Designing a minibinder against a bacterial HMA domain-containing protein

A lone phenylalanine supplies the only aromatic ring at the binding site of our target, a bacterial HMA domain-containing protein. Around it lies a mostly helical surface of aliphatic side chains, bordered by lysines and an arginine. Every structure and verdict here comes from computation, with no affinity measured.

The target sequence: MSQIQVVNIKCGGCEKNITESLVKSGLQDVRIDVSTQTVSFEGSVETAEKILTKMGYPKAGTPEAKKLSKKAKSFVSCAIGRIK

The starting binder, a helical protein of 75 residues: SMEYVKRRIINLLRRMGRYLDENPDIDSDLMKYIVKRLGMISDMAGAASTERDYRRILNELIRVARRAGVDTRPQ

Predicted complex (target, then binder):
């Protein structure tokens, strides 16, 4: 079981969209804890981190975690998840 | 229909996502505007249940997209 702590996760719509995207890429047993901003899974950490960053959920402590563009992307991702 | 409006919203959100991916160095004031308005749109999406709710979301998203120069025409 691998874990990545990220930023910008807000809600159940975010969780749905993240889970779908990671499972589509081959990751298994995906779990998301919004209160700790933690994504847990079985599979490639590199693949998970790349997908999460593109969706607007970069790893905490990285330069991407400070970017407003990633915050905006997280809102796009969250809104899509809530409307789908 | 509600499904048509939802589809338009999702398509325009995806266009906005591509715009953000392709334009990391846009004006700081414009980026702050986009972040604020997309945050509001995300909140509205969580509360939406009627076609009128979704049309309100679409209208707000069109305003954001036009400010950014993103194509808002239906696909």
């Amino acid at each position: 079981m691998s874990q990545i702590q990220v930023v910008n996760i807000k809600c159940g719509g975010c969780e749905k969209n993240i889970t779908e995207s990671l499972v589509k890429s081959g990751l298994q047993d995906v779990r998301i804890d919004v209160s700790t901003q933690t994504v847990s899974f079985e599979g490639s950490v590199e693949t998970a981190e790349k997908i999460l960053t593109k969706m607007g959920y970069p790893k905490a402590g990285t330069p991407e975690a400070k970017k407003l563009s990633k915050k905006a992307k997280s809102f796009v991702s969250c809104a899509i998840g809530r409307i789908k | 229909s509600m499904e048509y409006v939802k589809r338009r919203i999702i398509n325009l959100l995806r266009r906005m996502g591509r715009y953000l991916d392709e334009n990391p160095d846009i004006d700081s004031d414009l980026m702050k505007y986009i972040v604020k308005r997309l945050g509001m749109i995300s909140d509205m999406a969580g509360a939406a249940s009627t076609e009128r709710d979704y049309r309100r979301i679409l209208n707000e998203l069109i305003r954001v997209a036009r400010r950014a120069g993103v194509d808002t025409r239906p696909q």

Each variant makes one change to the best design so far, and the change is carried forward only if it comes out ahead in the prediction.

Q: Binder M31, in helix 2, rests against target L68 and S69. What happens with M31→I?

A: The modelled interface deteriorates. Isoleucine reaches the same two residues, so the contacts do not explain the loss, though a branched side chain may fit less comfortably than flexible methionine.

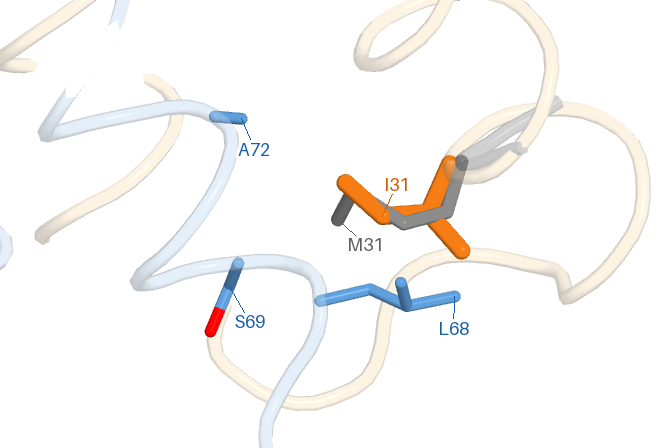
M31→I beside target L68, S69 and A72, with the old side chain in gray, the new one in orange and target residues in blue. The close-ups each come from a single predicted structure, whose polar contacts are dashed; some don't hold up in repeat predictions, and the text doesn't count them.

Q: Further along helix 2, binder L38 lies against target A72 and F75. How does L38→H fare?

A: It is expected to hurt. Histidine meets target V76 instead, and binder D21, S42 and A45 lose their packing against target K73, F75 and A79, respectively. A flat, polar ring probably suits this greasy patch poorly.

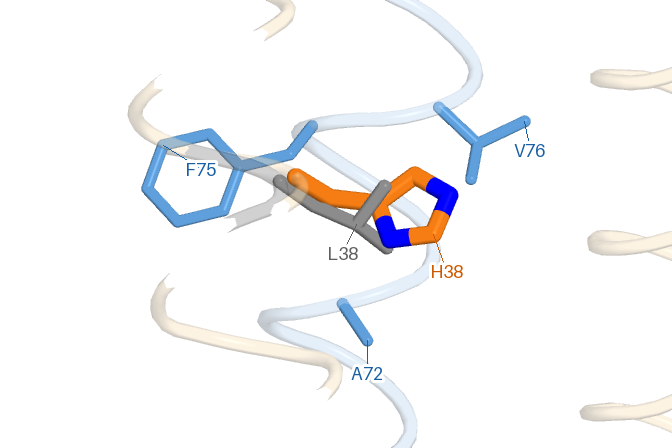
L38→H with target A72, F75 and V76.

Q: Binder V35, also in helix 2, touches target L68 and A72. What comes of V35→T, which trades a methyl group for a hydroxyl?

A: The prediction hardly moves, and valine stays. Threonine keeps both partners and adds target K71 and F75. Its similar shape probably lets it stand in for valine, and the extra contacts bring no clear benefit.

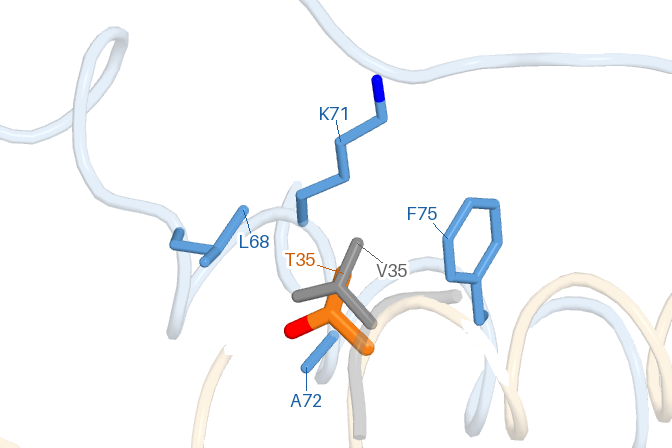
V35→T among target L68, K71, A72 and F75.

Q: Binder D27 sits in the loop between helices 1 and 2, with no consistent target contact. What does D27→E do?

A: It gives a predicted gain, and E27 is carried forward. Glutamate has no consistent partner in this model either, so the contacts leave the gain unexplained. Its longer reach might place the negative charge better near this lysine-rich site.

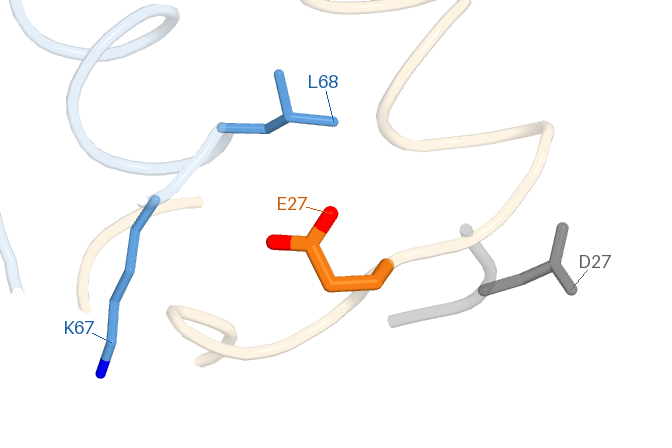
D27→E near target K67 and L68, with the old binder laid onto the new pose.

Q: Binder D43, in helix 2, forms a salt bridge with target K10. Where does D43→S leave the design?

A: About level in the prediction, so aspartate remains. Serine gives up the bridge and only grazes target R82, which suggests that this charge pair contributes little.

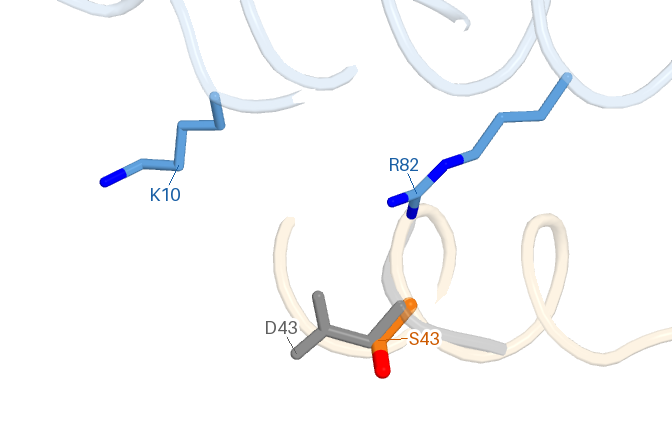
D43→S with target K10 and R82.

Q: In helix 1, binder G17 just brushes target K73 and V76. What should we expect from G17→D?

A: The modelled interface improves, and D17 joins E27 in the best design so far. Aspartate forms a salt bridge with target K73. Offering an opposite charge where glycine has no side chain is a plausible reason for the gain in this design.

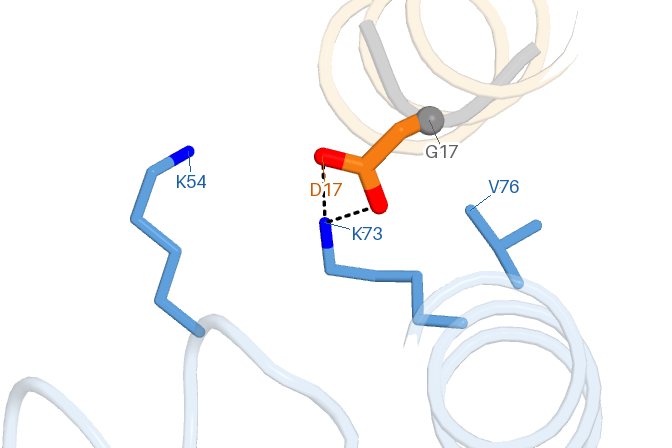
G17→D near target K54, K73 and V76.

Q: Binder L13, in helix 1, nestles among target V76, A79 and I80. How does the prediction respond to L13→Y?

A: The variant comes out behind. Tyrosine touches the same three residues, so the cause is not evident from its partners. Its larger ring and polar hydroxyl may be harder to accommodate on this aliphatic surface.

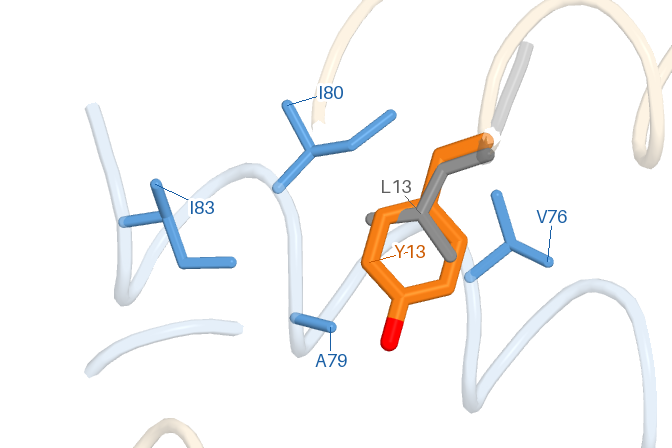
L13→Y against target V76, A79, I80 and I83.

Q: A turn earlier in helix 1, binder I9 leans on target I83. What follows from I9→M?

A: The predicted result is a tie. Methionine still meets target I83, and binder K6 gains a hydrogen bond to that residue's backbone, while binder I10, A45 and Y54 each lose some packing. These shifts may offset one another.

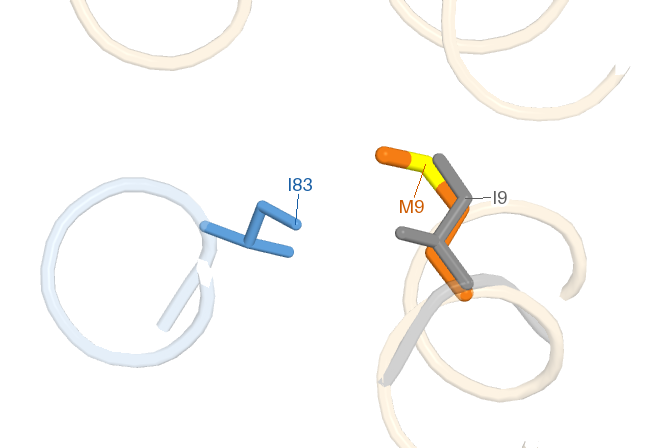
I9→M beside target I83.

Q: Return to binder L38 and its target partners A72 and F75. What about L38→M, which keeps the position hydrophobic?

A: This is a predicted loss. Methionine holds on to target F75 but exchanges A72 for V76, and binder I10 shifts from target K84 to I80. Hydrophobicity alone seems insufficient here, and leucine's shape may matter too.

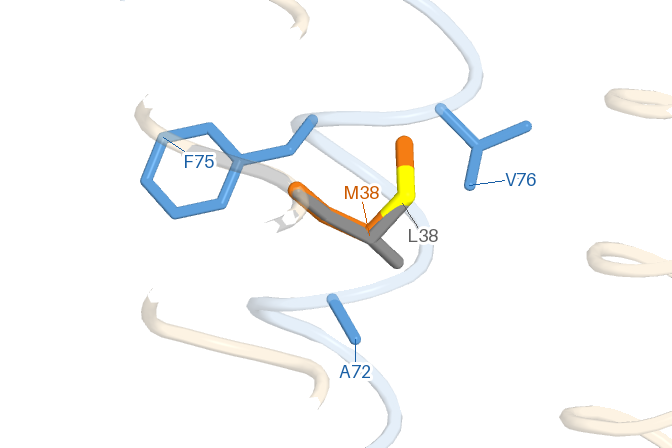
L38→M with target A72, F75 and V76.

Q: With binder L38 still against target A72 and F75, what is the effect of a shorter side chain, L38→V?

A: The modelled interface deteriorates sharply. Valine touches target F75 and V76, while binder S42 loses its packing on target F75 and binder A45 on target A79. Since histidine, methionine and valine all fall behind, leucine's particular length and branching probably help seat helix 2.

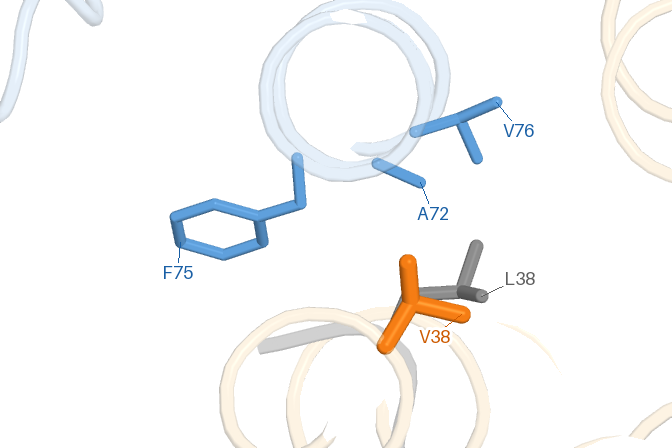
L38→V with target A72, F75 and V76.

Q: Binder I26 lies in the loop next to E27 and has no lasting contact with the target. How does I26→D turn out?

A: It is expected to help, and D26 is kept alongside D17 and E27. The aspartate itself only skims target L68, but binder P24 gains a backbone hydrogen bond to target S69, and binder D25 a salt bridge with target K67. The benefit may be indirect, with the loop settling so that these neighbors can engage.

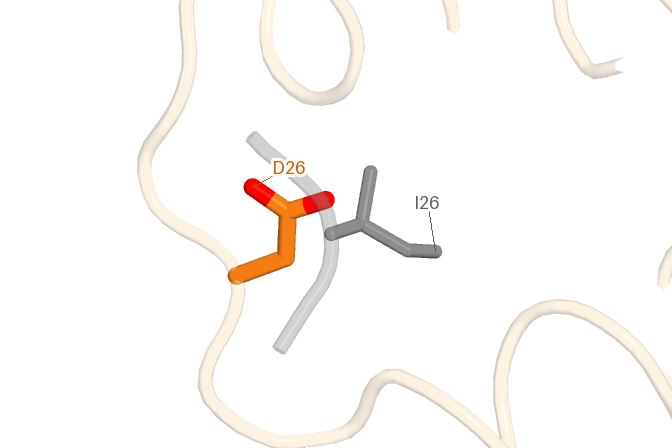
I26→D in the binder loop, with no target residue close enough to be drawn.

Q: Binder A45, in helix 2, fits against target A79, R82 and I83. What happens with A45→T?

A: The prediction is essentially unchanged. Threonine retains all three partners, although binder I10 no longer packs against target K84, nor binder Y54 against target I83. There appears to be room for a somewhat larger side chain, but no reward for it.

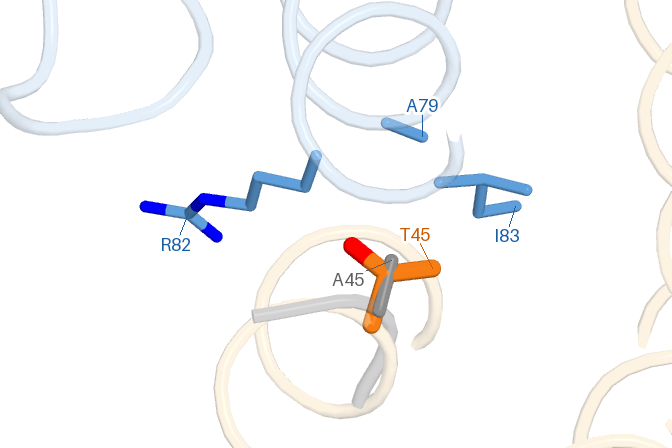
A45→T among target A79, R82 and I83.

Q: Binder L20, in helix 1, contacts target A72 and K73. What does L20→M bring?

A: Neither a predicted gain nor a loss. Methionine keeps those contacts and extends to target S69, with some packing rearranged elsewhere. Either side chain can presumably cover the alanine and the hydrocarbon stem of the lysine.

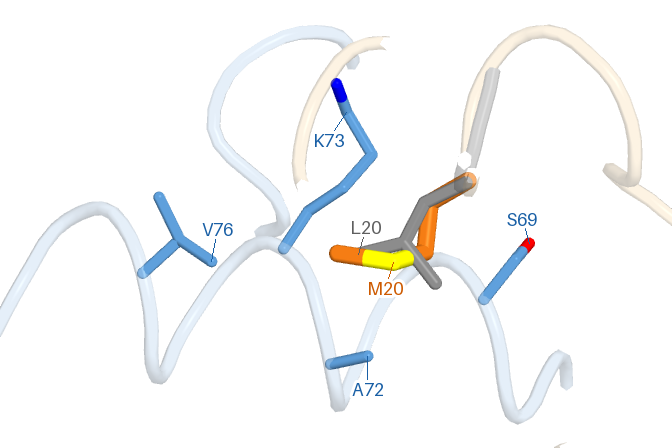
L20→M near target S69, A72, K73 and V76.

Q: Binder G46, in helix 2, makes only glancing contact with target R82. How does G46→E fare?

A: It comes out even in the prediction. Glutamate forms a salt bridge with target R82, packs against that residue and target C11, and hydrogen-bonds to the backbone of target G13. Meanwhile, binder S42 loses its hydrogen bonds to the same arginine, so the new interactions may merely replace the old.

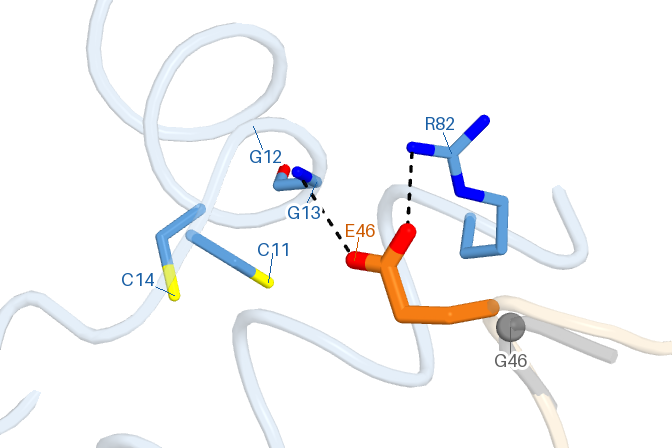
G46→E with target C11, G12, G13, C14 and R82.

Q: Consider binder I9 again, resting on target I83. What if I9→G removes its side chain altogether?

A: The modelled interface holds steady. Glycine has no regular target contact, and binder L38 picks up target V76. Together with the methionine variant, this suggests that position 9 matters little, perhaps because other binder residues also cover target I83.

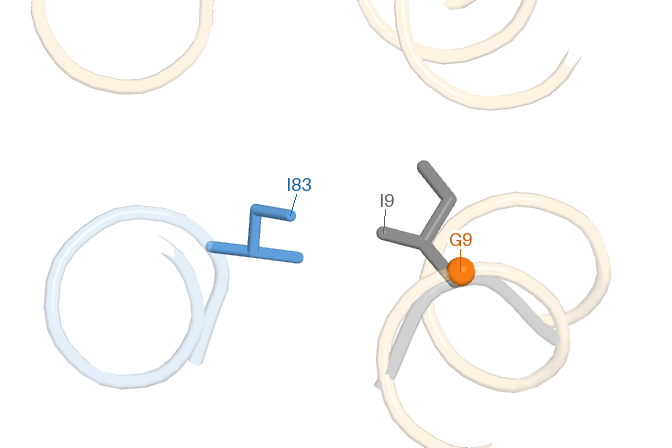
I9→G beside target I83.

Q: In the best design so far, binder D43 now just grazes target R82. What comes of lengthening it with D43→E?

A: There is no appreciable predicted difference. Glutamate also stays at the fringe of target R82, and binder S42 loses a hydrogen bond to that arginine. With serine tolerated earlier, neither charge nor length seems important at position 43.

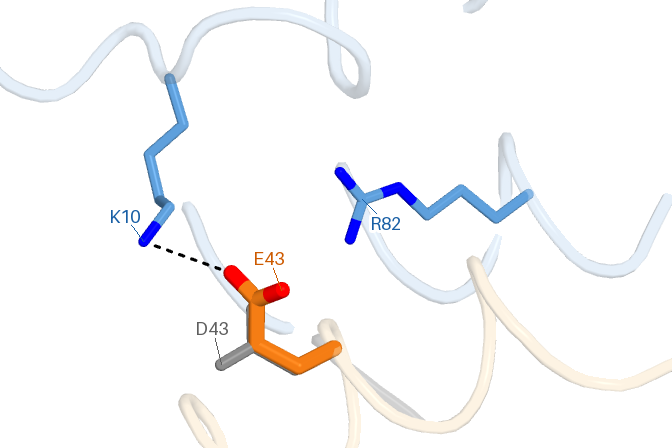
D43→E with target K10 and R82.

Q: Binder A45 still meets target A79, R82 and I83. Where does a bulkier hydrophobic residue, A45→I, take us?

A: To another draw in the prediction. Isoleucine keeps the same partners, binder D43 gains a salt bridge with target R82, and binder S42 moves its packing from target F75 to A79. As with threonine, the interface seems to absorb the added bulk without profiting from it.

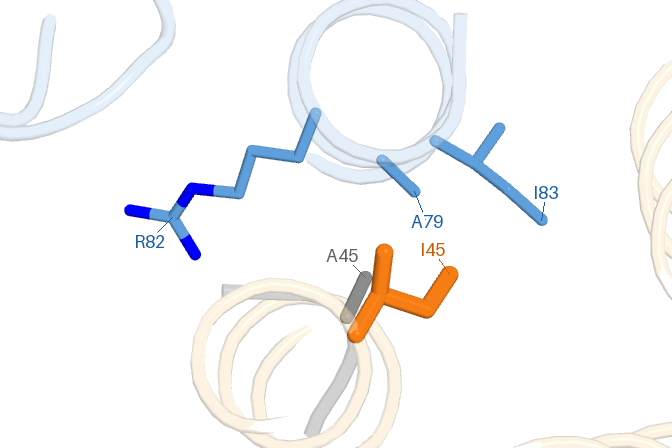
A45→I among target A79, R82 and I83.

Q: Binder D17 now forms a salt bridge with target K73 and lies against target V76. What happens when D17→G restores the starting residue?

A: The prediction stays about the same, so D17 is retained. Glycine loses the bridge and only brushes the two residues. This tempers the earlier gain from aspartate. The bridge may matter less once binder D26 is present and the loop is engaged, but the contacts do not settle the question.

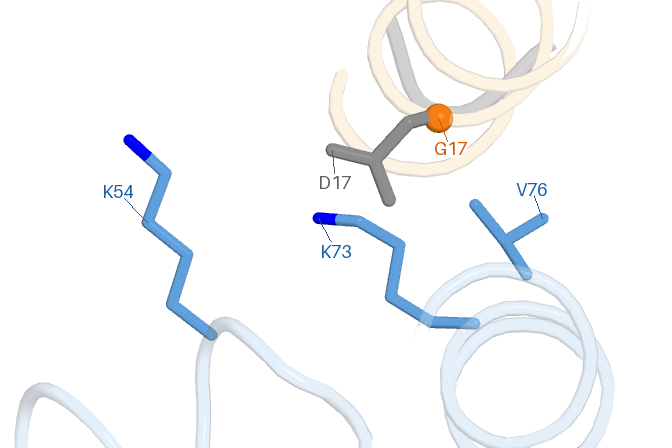
D17→G near target K54, K73 and V76.

The best design overall carries G17→D, I26→D and D27→E. It comes out far ahead of the start in the prediction, and its interface is modelled with confidence.

Its sequence: SMEYVKRRIINLLRRMDRYLDENPDDESDLMKYIVKRLGMISDMAGAASTERDYRRILNELIRVARRAGVDTRPQ

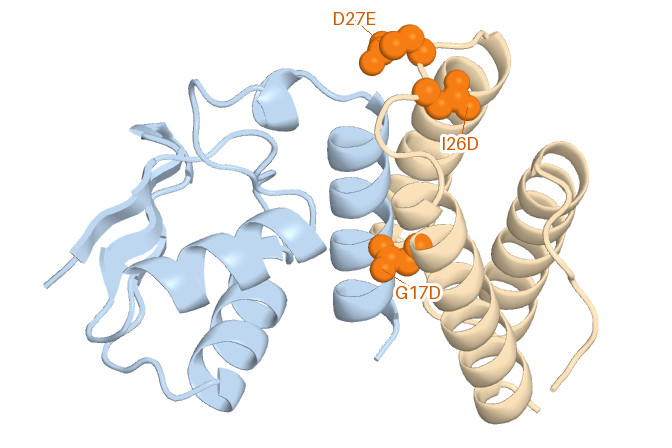
The whole final complex, with the target in pale blue, the binder in pale orange and the side chains that differ from the start as orange spheres.

What, then, does this target want from a binder? The predictions favor a core of well-fitted hydrophobic side chains: binder L38 against target F75, binder L13 among target V76, A79 and I80, and binder M31 against target L68 and S69. They disfavor tyrosine at binder position 13, isoleucine at 31, and histidine, methionine or especially valine at 38.

Around that core, the predictions favor acidic residues near the target's lysines. In the binder loop, D26 and E27 are each expected to help, and the final model has binder D25 paired with target K67, the backbone of binder P24 bonded to target S69, and binder E27 against target L68. Binder D17 joins D21 in pairing with target K73, although glycine does about as well at 17 in the final design.

Binder positions 9, 20, 35, 43, 45 and 46 tolerate the changes tried without a predicted gain, even where contacts are added. On this surface, the predictions favor keeping the two leucines and the methionine of the core intact and placing an acidic loop beside them.